The target was peptidoglycan-N-acetylmuramic acid deacetylase PdaA from Bacillus subtilis.

Target sequence: VPNEPINWGFKRSVNHQPPDAGKQLNSLIEKYDAFYLGNTKEKTIYLTFDNGYENGYTPKVLDVLKKHRVTGTFFVTGHFVKDQPQLIKRMSDEGHIIGNHSFHHPDLTTKTADQIQDELDSVNEEVYKITGKQDNLYLRPPRGVFSEYVLKETKRLGYQTVFWSVAFVDWKINNQKGKKYAYDHMIKQAHPGAIYLLHTVSRDNAEALDDAITDLKKQGYTFKSIDDLMFEKEMRLPSL

Starting minibinder sequence: MSEEEQEREELIAIFMRFLSRRLRYPQAEELEERLRRAESVEEVVEVVRREMKKYGVHLDLSVL

Computed backbone of the complex, before any changes:
């Protein structure tokens, strides 16, 4: 299969409608059970976070999620796990999903099958050493870069790739655009089945998230986990 | 098999498809044994709820 690099991307939501990545990209990712939308038939939002390093604000994000009783998914790198084992334990203890963001955050399209396995399995091992509970099989490709080869190999290894349908610039810690900017994008881009890609490195994001969750609930959205989504899909599969 | 027995078996299959790849040997085999000892759909759900907490899986089972 081809290994040409693809950057995950889509046209941003308009009028609160789920984005559509287009026929070619949709067909490709569906072939390997990857997804960027949840249940688009309901006003349901799935919060996810990419955690490469800690800037002191992940505890605030966890506080906000606990306040609202929302389960998040945290895609973590090997660096984050080894640097912040207490946050990994807190995420697990507070009921969050810990996903895989590869160990060294490489472009996976540059790696052999064995190297991909090492990148992903080592994160699971380090997380399991801390939590002792399960192997988390959700993957977000580092840098948003993948190929058909990467999708095929990661699926063969038992991982399920999770992209996103809401994103905005929230990562520039030295030139933050403010709480209002983050909040406005969280509200403006909301749609049924939205999977949010957020980062915890911004203080403004942590505070904006509190207000955004409050207001999205008032607008009739519920917040579910990726596990809820996947279990609901399993319930719909025919008997073997 | 009865309708109740078929419903129970189907539910066990759903839970095992969802959980088995997350669990390390021999956890999945032990979970399946416990589920198959359950005598009712209600007992299957109770076993799953207890075991999911043990493995850090938090599902909304009210949809059943």
């Amino acid at each position: 299969v081809p290994n040409e690099p693809i950057n995950w991307g889509f046209k941003r939501s308009v009028n609160h409608q789920p984005p559509d990545a287009g026929k070619q990209l949709n067909s490709l990712i569906e072939k390997y059970d990857a997804f960027y939308l949840g249940n688009t038939k309901e006003k349901t939002i799935y919060l996810t976070f990419d955690n490469g390093y800690e800037n002191g604000y992940t505890p605030k994000v966890l506080d906000v999620l606990k306040k609202h009783r929302v389960t998040g998914t945290f895609f973590v790198t090997g660096h984050f796990v080894k640097d912040q084992p207490q946050l990994i334990k807190r995420m697990s203890d507070e009921g969050h999903i810990i996903g895989n963001h590869s160990f060294h955050h490489p472009d996976l399209t540059t790696k052999t099958a064995d190297q991909i396995q090492d990148e992903l399995d080592s994160v699971n091992e380090e997380v399991y050493k801390i939590t002792g509970k399960q192997d988390n099989l959700y993957l977000r490709p580092p840098r948003g870069v993948f190929s058909e080869y990467v999708l095929k190999e990661t699926k063969r290894l038992g991982y399920q790739t999770v992209f996103w349908s809401v994103a905005f610039v929230d990562w520039k810690i030295n030139n933050q655009k403010g709480k209002k900017y983050a909040y406005d994008h969280m509200i403006k881009q909301a749609h049924p089945g939205a999977i949010y890609l957020l980062h915890t490195v911004s203080r403004d994001n942590a505070e904006a998230l509190d207000d955004a969750i409050t207001d999205l609930k008032k607008q009739g959205y519920t917040f579910k986990s990726i596990d809820d989504l996947m279990f609901e899909k399993e319930m719909r599969l025919p008997s073997l | 098999m009865s309708e109740e027995e078929q419903e129970r078996e189907e539910l066990i299959a759903i839970f095992m498809r969802f959980l088995s790849r997350r669990l390390r040997y021999p956890q999945a085999e032990e979970l399946e044994e416990r589920l198959r000892r359950a005598e009712s759909v209600e007992e299957v759900v109770e076993v799953v709820r207890r075991e999911m907490k043990k493995y850090g899986v938090h599902l909304d089972l009210s949809v059943l």

All structures and effects on binding described here were computed, and none was measured in an experiment.

## Step 1: G56N and V63P

Two binder loop residues changed: G56, whose backbone hydrogen-bonded to target Q134, and V63, which lay against target M235. Predicted binding was far weaker, so the starting design remained the parent sequence. N56 reached target S92 and the H96 backbone, but P63 had no steady partner, and binder R22 lost its hydrogen bonds to target Q134 and D135. Both changes restrict the backbone, which may have strained this binding arrangement.

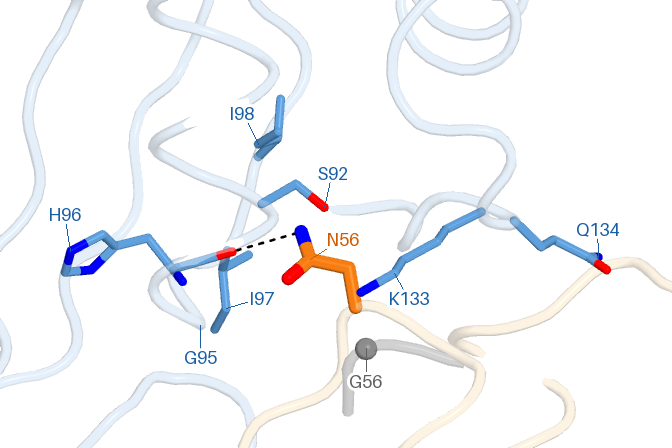
G56N is shown near target S92, H96 and Q134, with the old side chain gray, the new one orange and target residues blue. Throughout, dashed lines are the polar contacts of just the one model drawn; the description keeps to bonds found in a majority of the models.

## Step 2: R24T and V63P

Binder R24 had formed salt bridges with target E125 and D135 and leaned on Y128, while V63 touched target M235. The variant was predicted to bind slightly better and became the parent sequence. The binder shifted, setting T24 against target G132 and P63 against target F231, E232 and M235. Binder D60 gained a salt bridge to target K224. These contacts may have offset the bonds lost at binder positions 22 and 24.

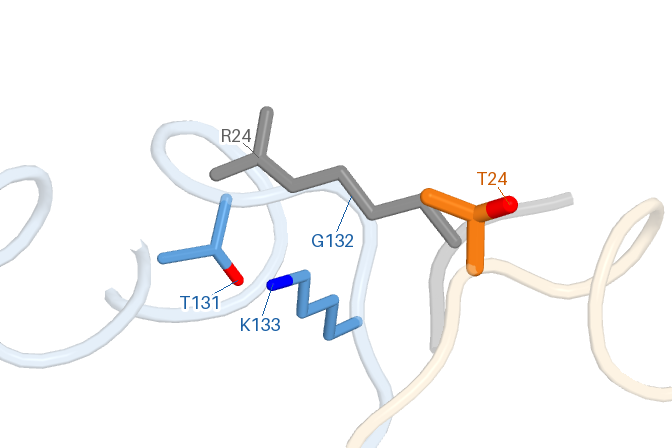
R24T is shown near target T131, G132 and K133, with the old binder overlaid on the new pose.

## Step 3: R22Y, L23Q and L59S

Binder R22 had paired with target D227, touched I97 and hydrogen-bonded to the G95 backbone. L23 only grazed the target's G132–Q134 loop, while L59 rested on target D227 and F231. Predicted binding became much weaker, and the changes were dropped. The binder could not be placed reliably, possibly because it had lost both a charge pair and a hydrophobic contact.

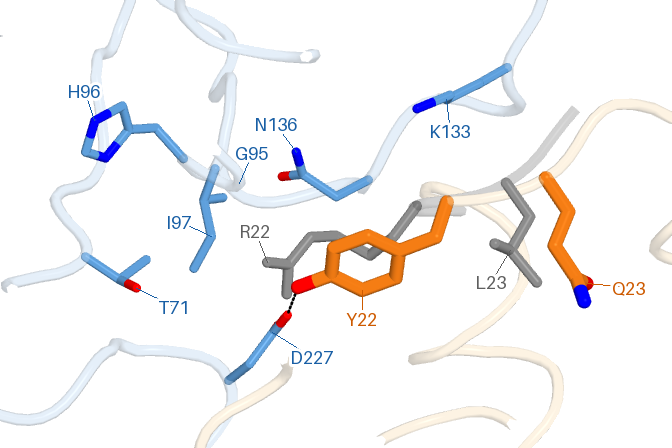
R22Y and L23Q are shown with target G95, I97, K133 and D227.

## Step 4: F18M, R21Q, T24E and L59H

In the parent sequence, F18 and L59 both covered target D227 and F231, with F18 also reaching M230. R21 touched target D135 and L137, and T24 met target G132. This variant was predicted to bind far worse and was discarded. No dependable binding arrangement emerged. Disturbed packing around target F231 was one plausible cause among several.

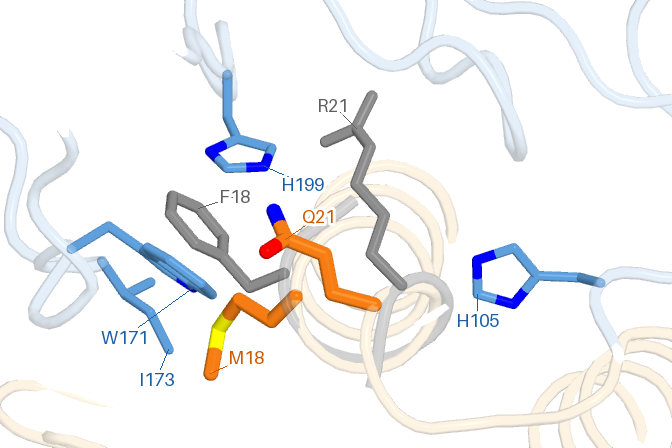
R21Q and F18M are shown with target H105, W171, I173 and H199, with the old binder overlaid on the new pose.

## Step 5: E9A, E10V, R34K and G56N

Binder E9, E10 and R34 had no lasting target contacts, and G56 just brushed target G95. Predicted binding was stronger, and all four changes entered the parent sequence. Only N56 engaged the target, hydrogen-bonding to the D93 backbone. Its amide may have helped, although removing two negative charges could also have mattered. G56N and V63P had fared badly together in step 1, so their effect evidently depended on the surrounding sequence.

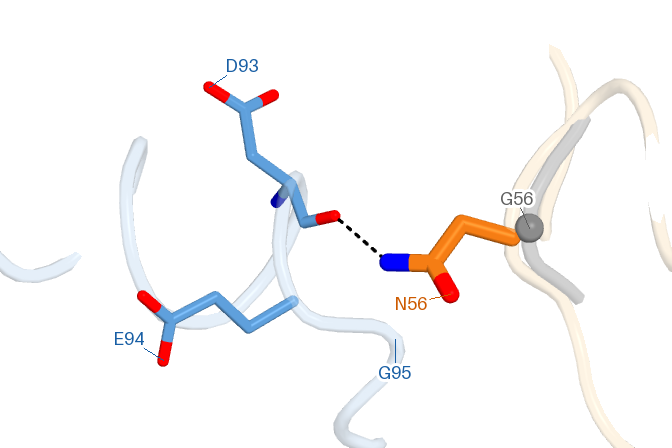
G56N is shown beside target D93, E94 and G95.

## Step 6: L11F, S20N, R21K and Y25G

Binder L11 and S20 had lightly touched target M235 and Q134, respectively. R21 shared a backbone hydrogen bond with target D135 and lay against L137, while Y25 covered target Y128 and Q134. The variant was predicted to bind much worse and was not kept. K21 touched target D135 and N136 without the backbone bond, and G25 hardly reached the target. Keeping the positive charge at position 21 was not enough, and glycine may also have loosened the binder's second helix.

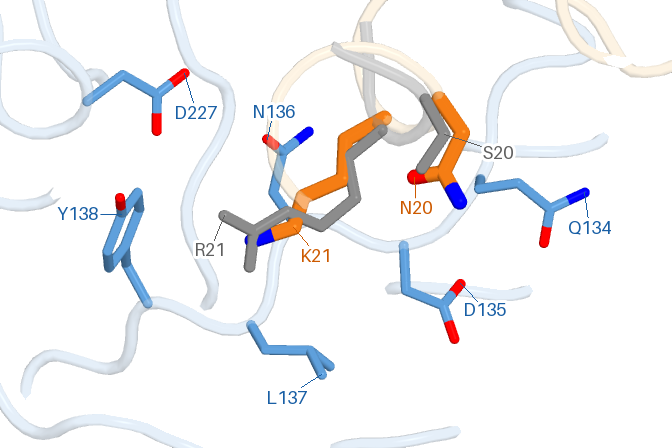
R21K and S20N are shown with target Q134, D135, N136 and L137.

## Step 7: I14R and L64V

Both binder residues had rested on target F231 and M235, and I14 also touched target E234. Predicted binding was probably weaker, and the parent sequence stayed. R14 formed a salt bridge with target E234 and hydrogen bonds to the L237 and P238 backbones, but left F231, as did binder L61. V64 no longer reached target M235. The new polar bonds may not have repaid the lost hydrophobic packing.

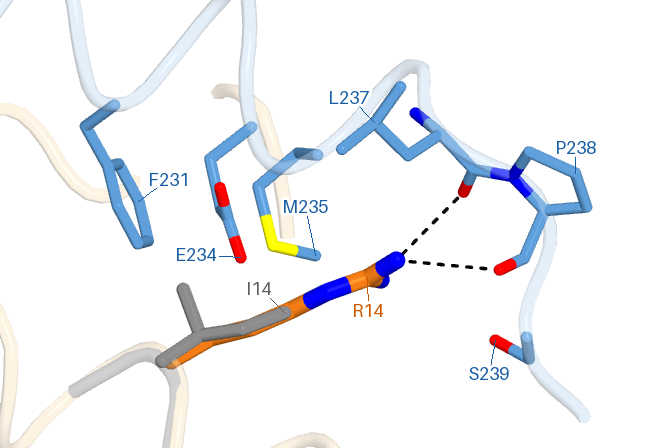
I14R is shown with target F231, E234, M235, L237 and P238.

## Step 8: F15L, Y25K, V41I and N56G

Binder F15 had contacted target F231, Y25 lay on target Y128 and Q134, and N56 bonded to the target D93 backbone. V41 had no steady target partner. Predicted binding was about the same, so nothing was carried forward. L15 still met F231, suggesting that an aromatic ring was not essential there. K25 and G56 made only glancing contacts, perhaps balanced by new packing of binder E7 and L11 on target L240.

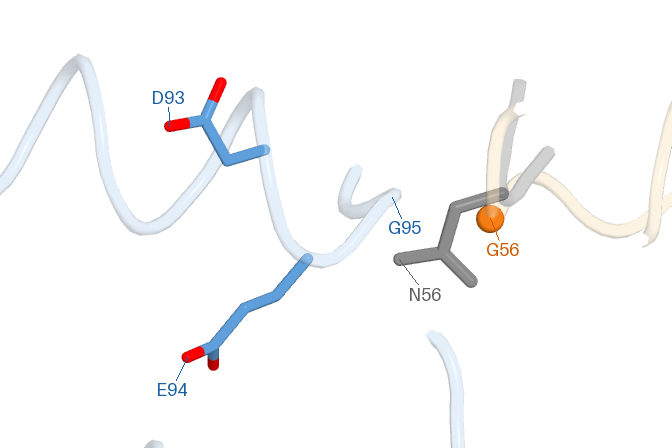
N56G is shown beside target D93, E94 and G95.

## Step 9: R21Y, T24H and Y25V

These binder residues had lined one stretch of the target: R21 at D135 and L137, T24 at G132, and Y25 at Y128 and Q134. Far weaker predicted binding ruled the variant out. Its position on the target was too uncertain to interpret contacts, though two new rings may have been hard to fit into this binder loop.

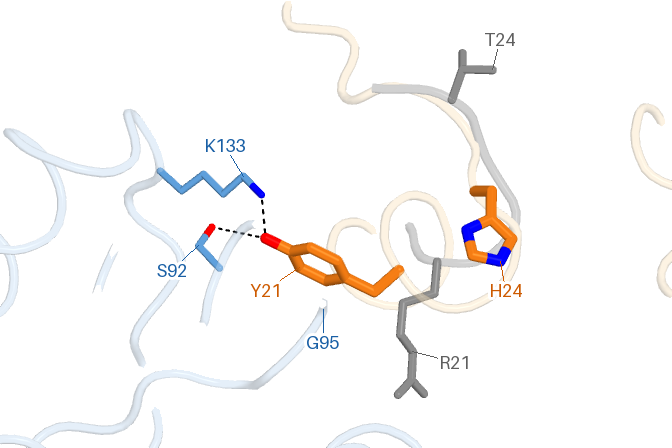
R21Y and T24H are shown with target S92, G95 and K133, with the old binder overlaid on the new pose.

## Step 10: S20G, Y25K, E39K and P63V

Binder S20 had skimmed target Q134, Y25 covered target Y128 and Q134, and E39 made no steady contact. P63 sat against target F231, E232 and M235. The variant was predicted to bind about as well as the parent sequence, which was retained. V63 kept the same partners as proline, suggesting that either compact hydrophobic residue could fit. Losing the Y25 packing again appeared tolerable.

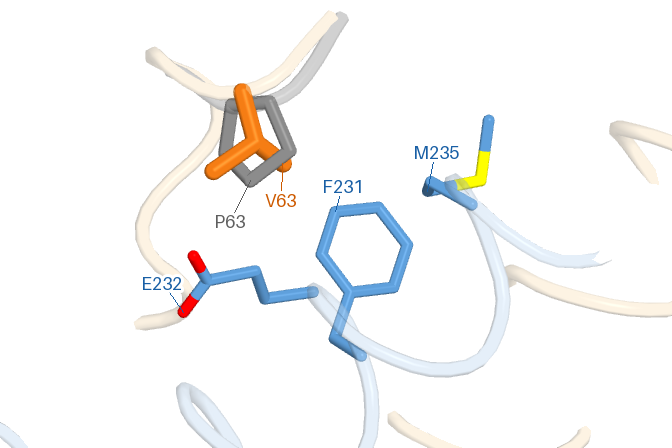
P63V is shown against target F231, E232 and M235.

## Step 11: A9E, R17K, N56G and P63V

Binder A9 had no regular target partner, R17 paired with target E234, N56 bonded to target D93, and P63 touched target F231, E232 and M235. Predicted binding was probably weaker, and the changes were set aside. K17 preserved the salt bridge, but the D93 bond disappeared, V63 missed M235, and binder I14 lost target E234. Several small losses may have added up.

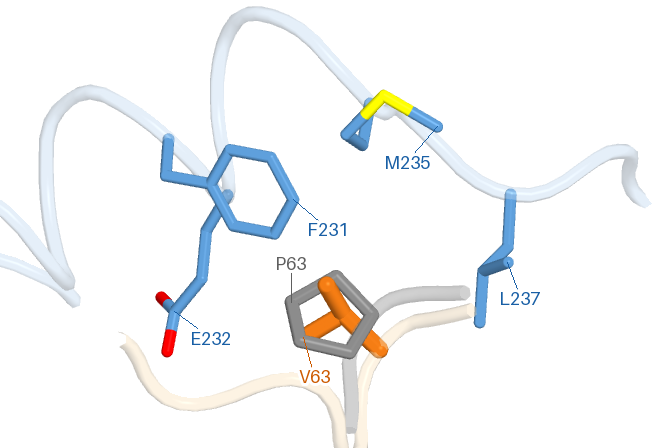
P63V is shown with target F231, E232, M235 and L237.

## Step 12: V10I, R17Y and R21H

Binder V10 had made no steady contact, whereas R17 formed the salt bridge to target E234 and R21 held the target D135 backbone and touched L137. This combination was predicted to bind worse and was dropped. Neither I10 nor Y17 engaged the target. H21 stayed beside D135 and L137 and hydrogen-bonded to target D227, but lost the backbone bond. That loss, the missing salt bridge or both could have explained the result.

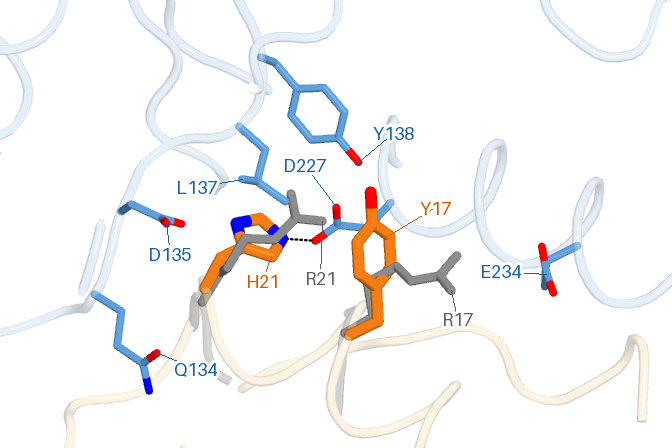
R21H and R17Y are shown with target D135, L137, D227 and E234.

## Step 13: R21T and P63K

Binder R21 had contacted target D135 and L137, and P63 had nestled against target F231, E232 and M235. Predicted binding weakened, leaving the parent sequence in place. T21 lost the backbone bond to D135. K63 formed salt bridges with target E42 and E232, but gave up F231 and M235 and approached the target's positive K224 and R236. Lysine probably suited this mix of hydrophobic surface and opposing charges poorly, though its effect was not isolated.

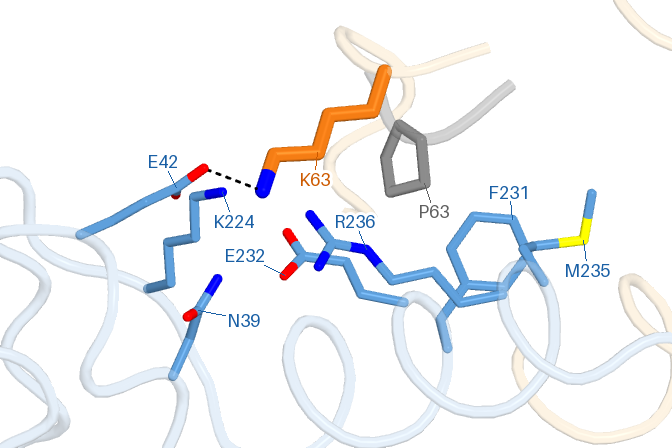
P63K is shown with target E42, K224, F231, E232 and R236.

## Step 14: Y25K, P63V and L64V

Binder Y25 had lain on target Y128 and Q134. P63 and L64 shared target F231 and M235, with P63 also touching E232. Predicted binding was essentially unchanged, and the parent sequence was kept. K25 only grazed target G132, V63 retained proline's partners, and V64 touched F231 alone. Although binder L61 lost F231, the two valines may have covered that ring adequately.

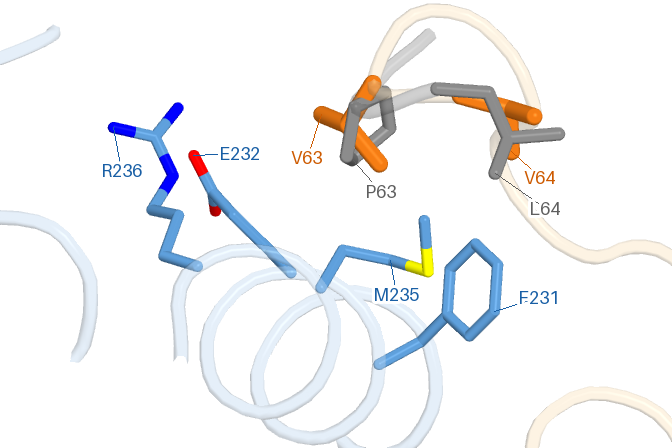
P63V and L64V are shown with target F231, E232, M235 and R236.

## Step 15: I14A, F15M, Y25I and H58Y

Binder I14 had spanned target F231, E234 and M235, with F15 also on F231. Y25 met target Y128 and Q134, and H58 brushed target T71 and D228. The variant was predicted to bind about equally well and was not adopted. A14 kept only E234, M15 stayed on F231, and I25 and Y58 made marginal contacts. Binder P63 also left F231, and the contacts did not explain why so much lost packing was tolerated.

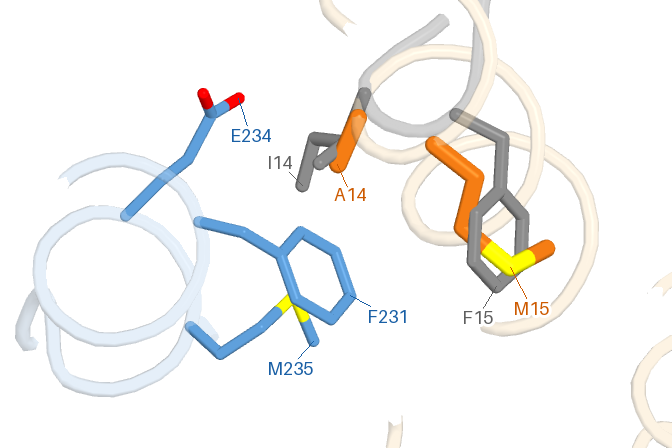
I14A and F15M are shown against target F231, E234 and M235.

## Step 16: E33R, V57I and L64V

Binder E33 and V57 had no steady target contacts, while L64 touched target F231 and M235. The variant was predicted to bind better and became the parent sequence. R33 and I57 gained no partners, V64 kept only F231, and binder T24 left target G132. These contacts did not account for the gain. Since L64V had accompanied no improvement in steps 7 and 14, an indirect effect of the other changes on charge or loop shape was possible.

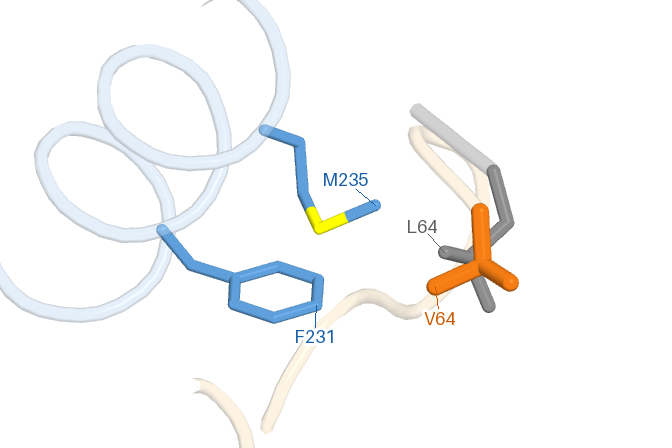
L64V is shown beside target F231 and M235.

## Step 17: E4A, S20G, V41I and K53A

Of these binder residues, only S20 had even a light contact, with target Q134. Predicted binding was weaker, and the changes were rejected. None of the new residues steadily touched the target, yet binder Y25 lost target Y128 and Q134, N56 lost its bond to target D93, and D60 lay near the like-charged target E232. The changes may have acted by altering the binder's shape or flexibility.

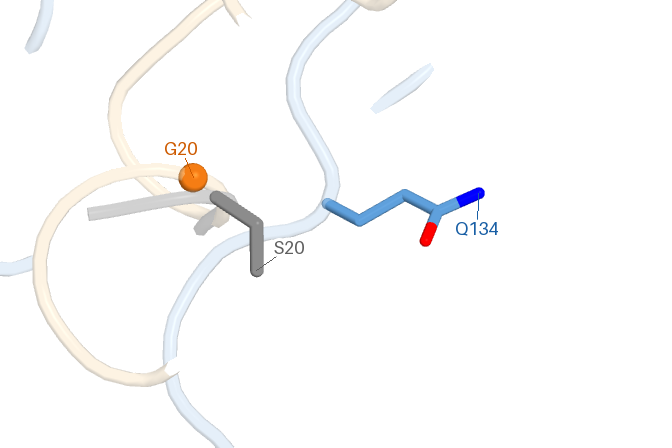
S20G is shown near target Q134.

## The resulting design

The best design came from step 16 and was predicted to bind far better than the start. It carried E9A, E10V, R24T, E33R, R34K, G56N, V57I, V63P and L64V.

Final sequence: MSEEEQERAVLIAIFMRFLSRRLTYPQAEELERKLRRAESVEEVVEVVRREMKKYNIHLDLSPV

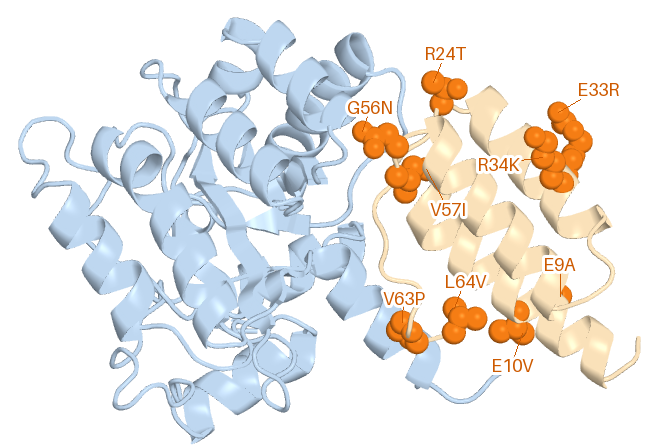
The final complex is shown with the target pale blue, the binder pale orange and side chains that differ from the start as orange spheres.

The predictions favored a hydrophobic cluster around target F231, built from binder I14, F15, F18, L59, L61, P63 and V64, with L11, I14 and P63 covering target M235. Leucine or methionine at binder position 15 and valine at 63 could preserve their contacts. Variants that put polar residues at 59, including one that also replaced F18, had far weaker predicted binding.

Around this cluster, the favored design matched charges: binder R17 with target E234, R21 and R22 with target D227, and D60 with target K224. Binder N56 offered a hydrogen bond to the target D93 backbone, and Y25 covered target Y128 and Q134, though both were dispensable in some combinations.

Because no change was tried alone, the lessons for individual positions remained inferences. The predictions favored keeping arginine at binder positions 21 and 22, since every variant replacing either was predicted to bind worse. They also argued against trading hydrophobic packing for charge at binder position 63 and probably 14, and against arrangements that brought binder D60 close to target E232.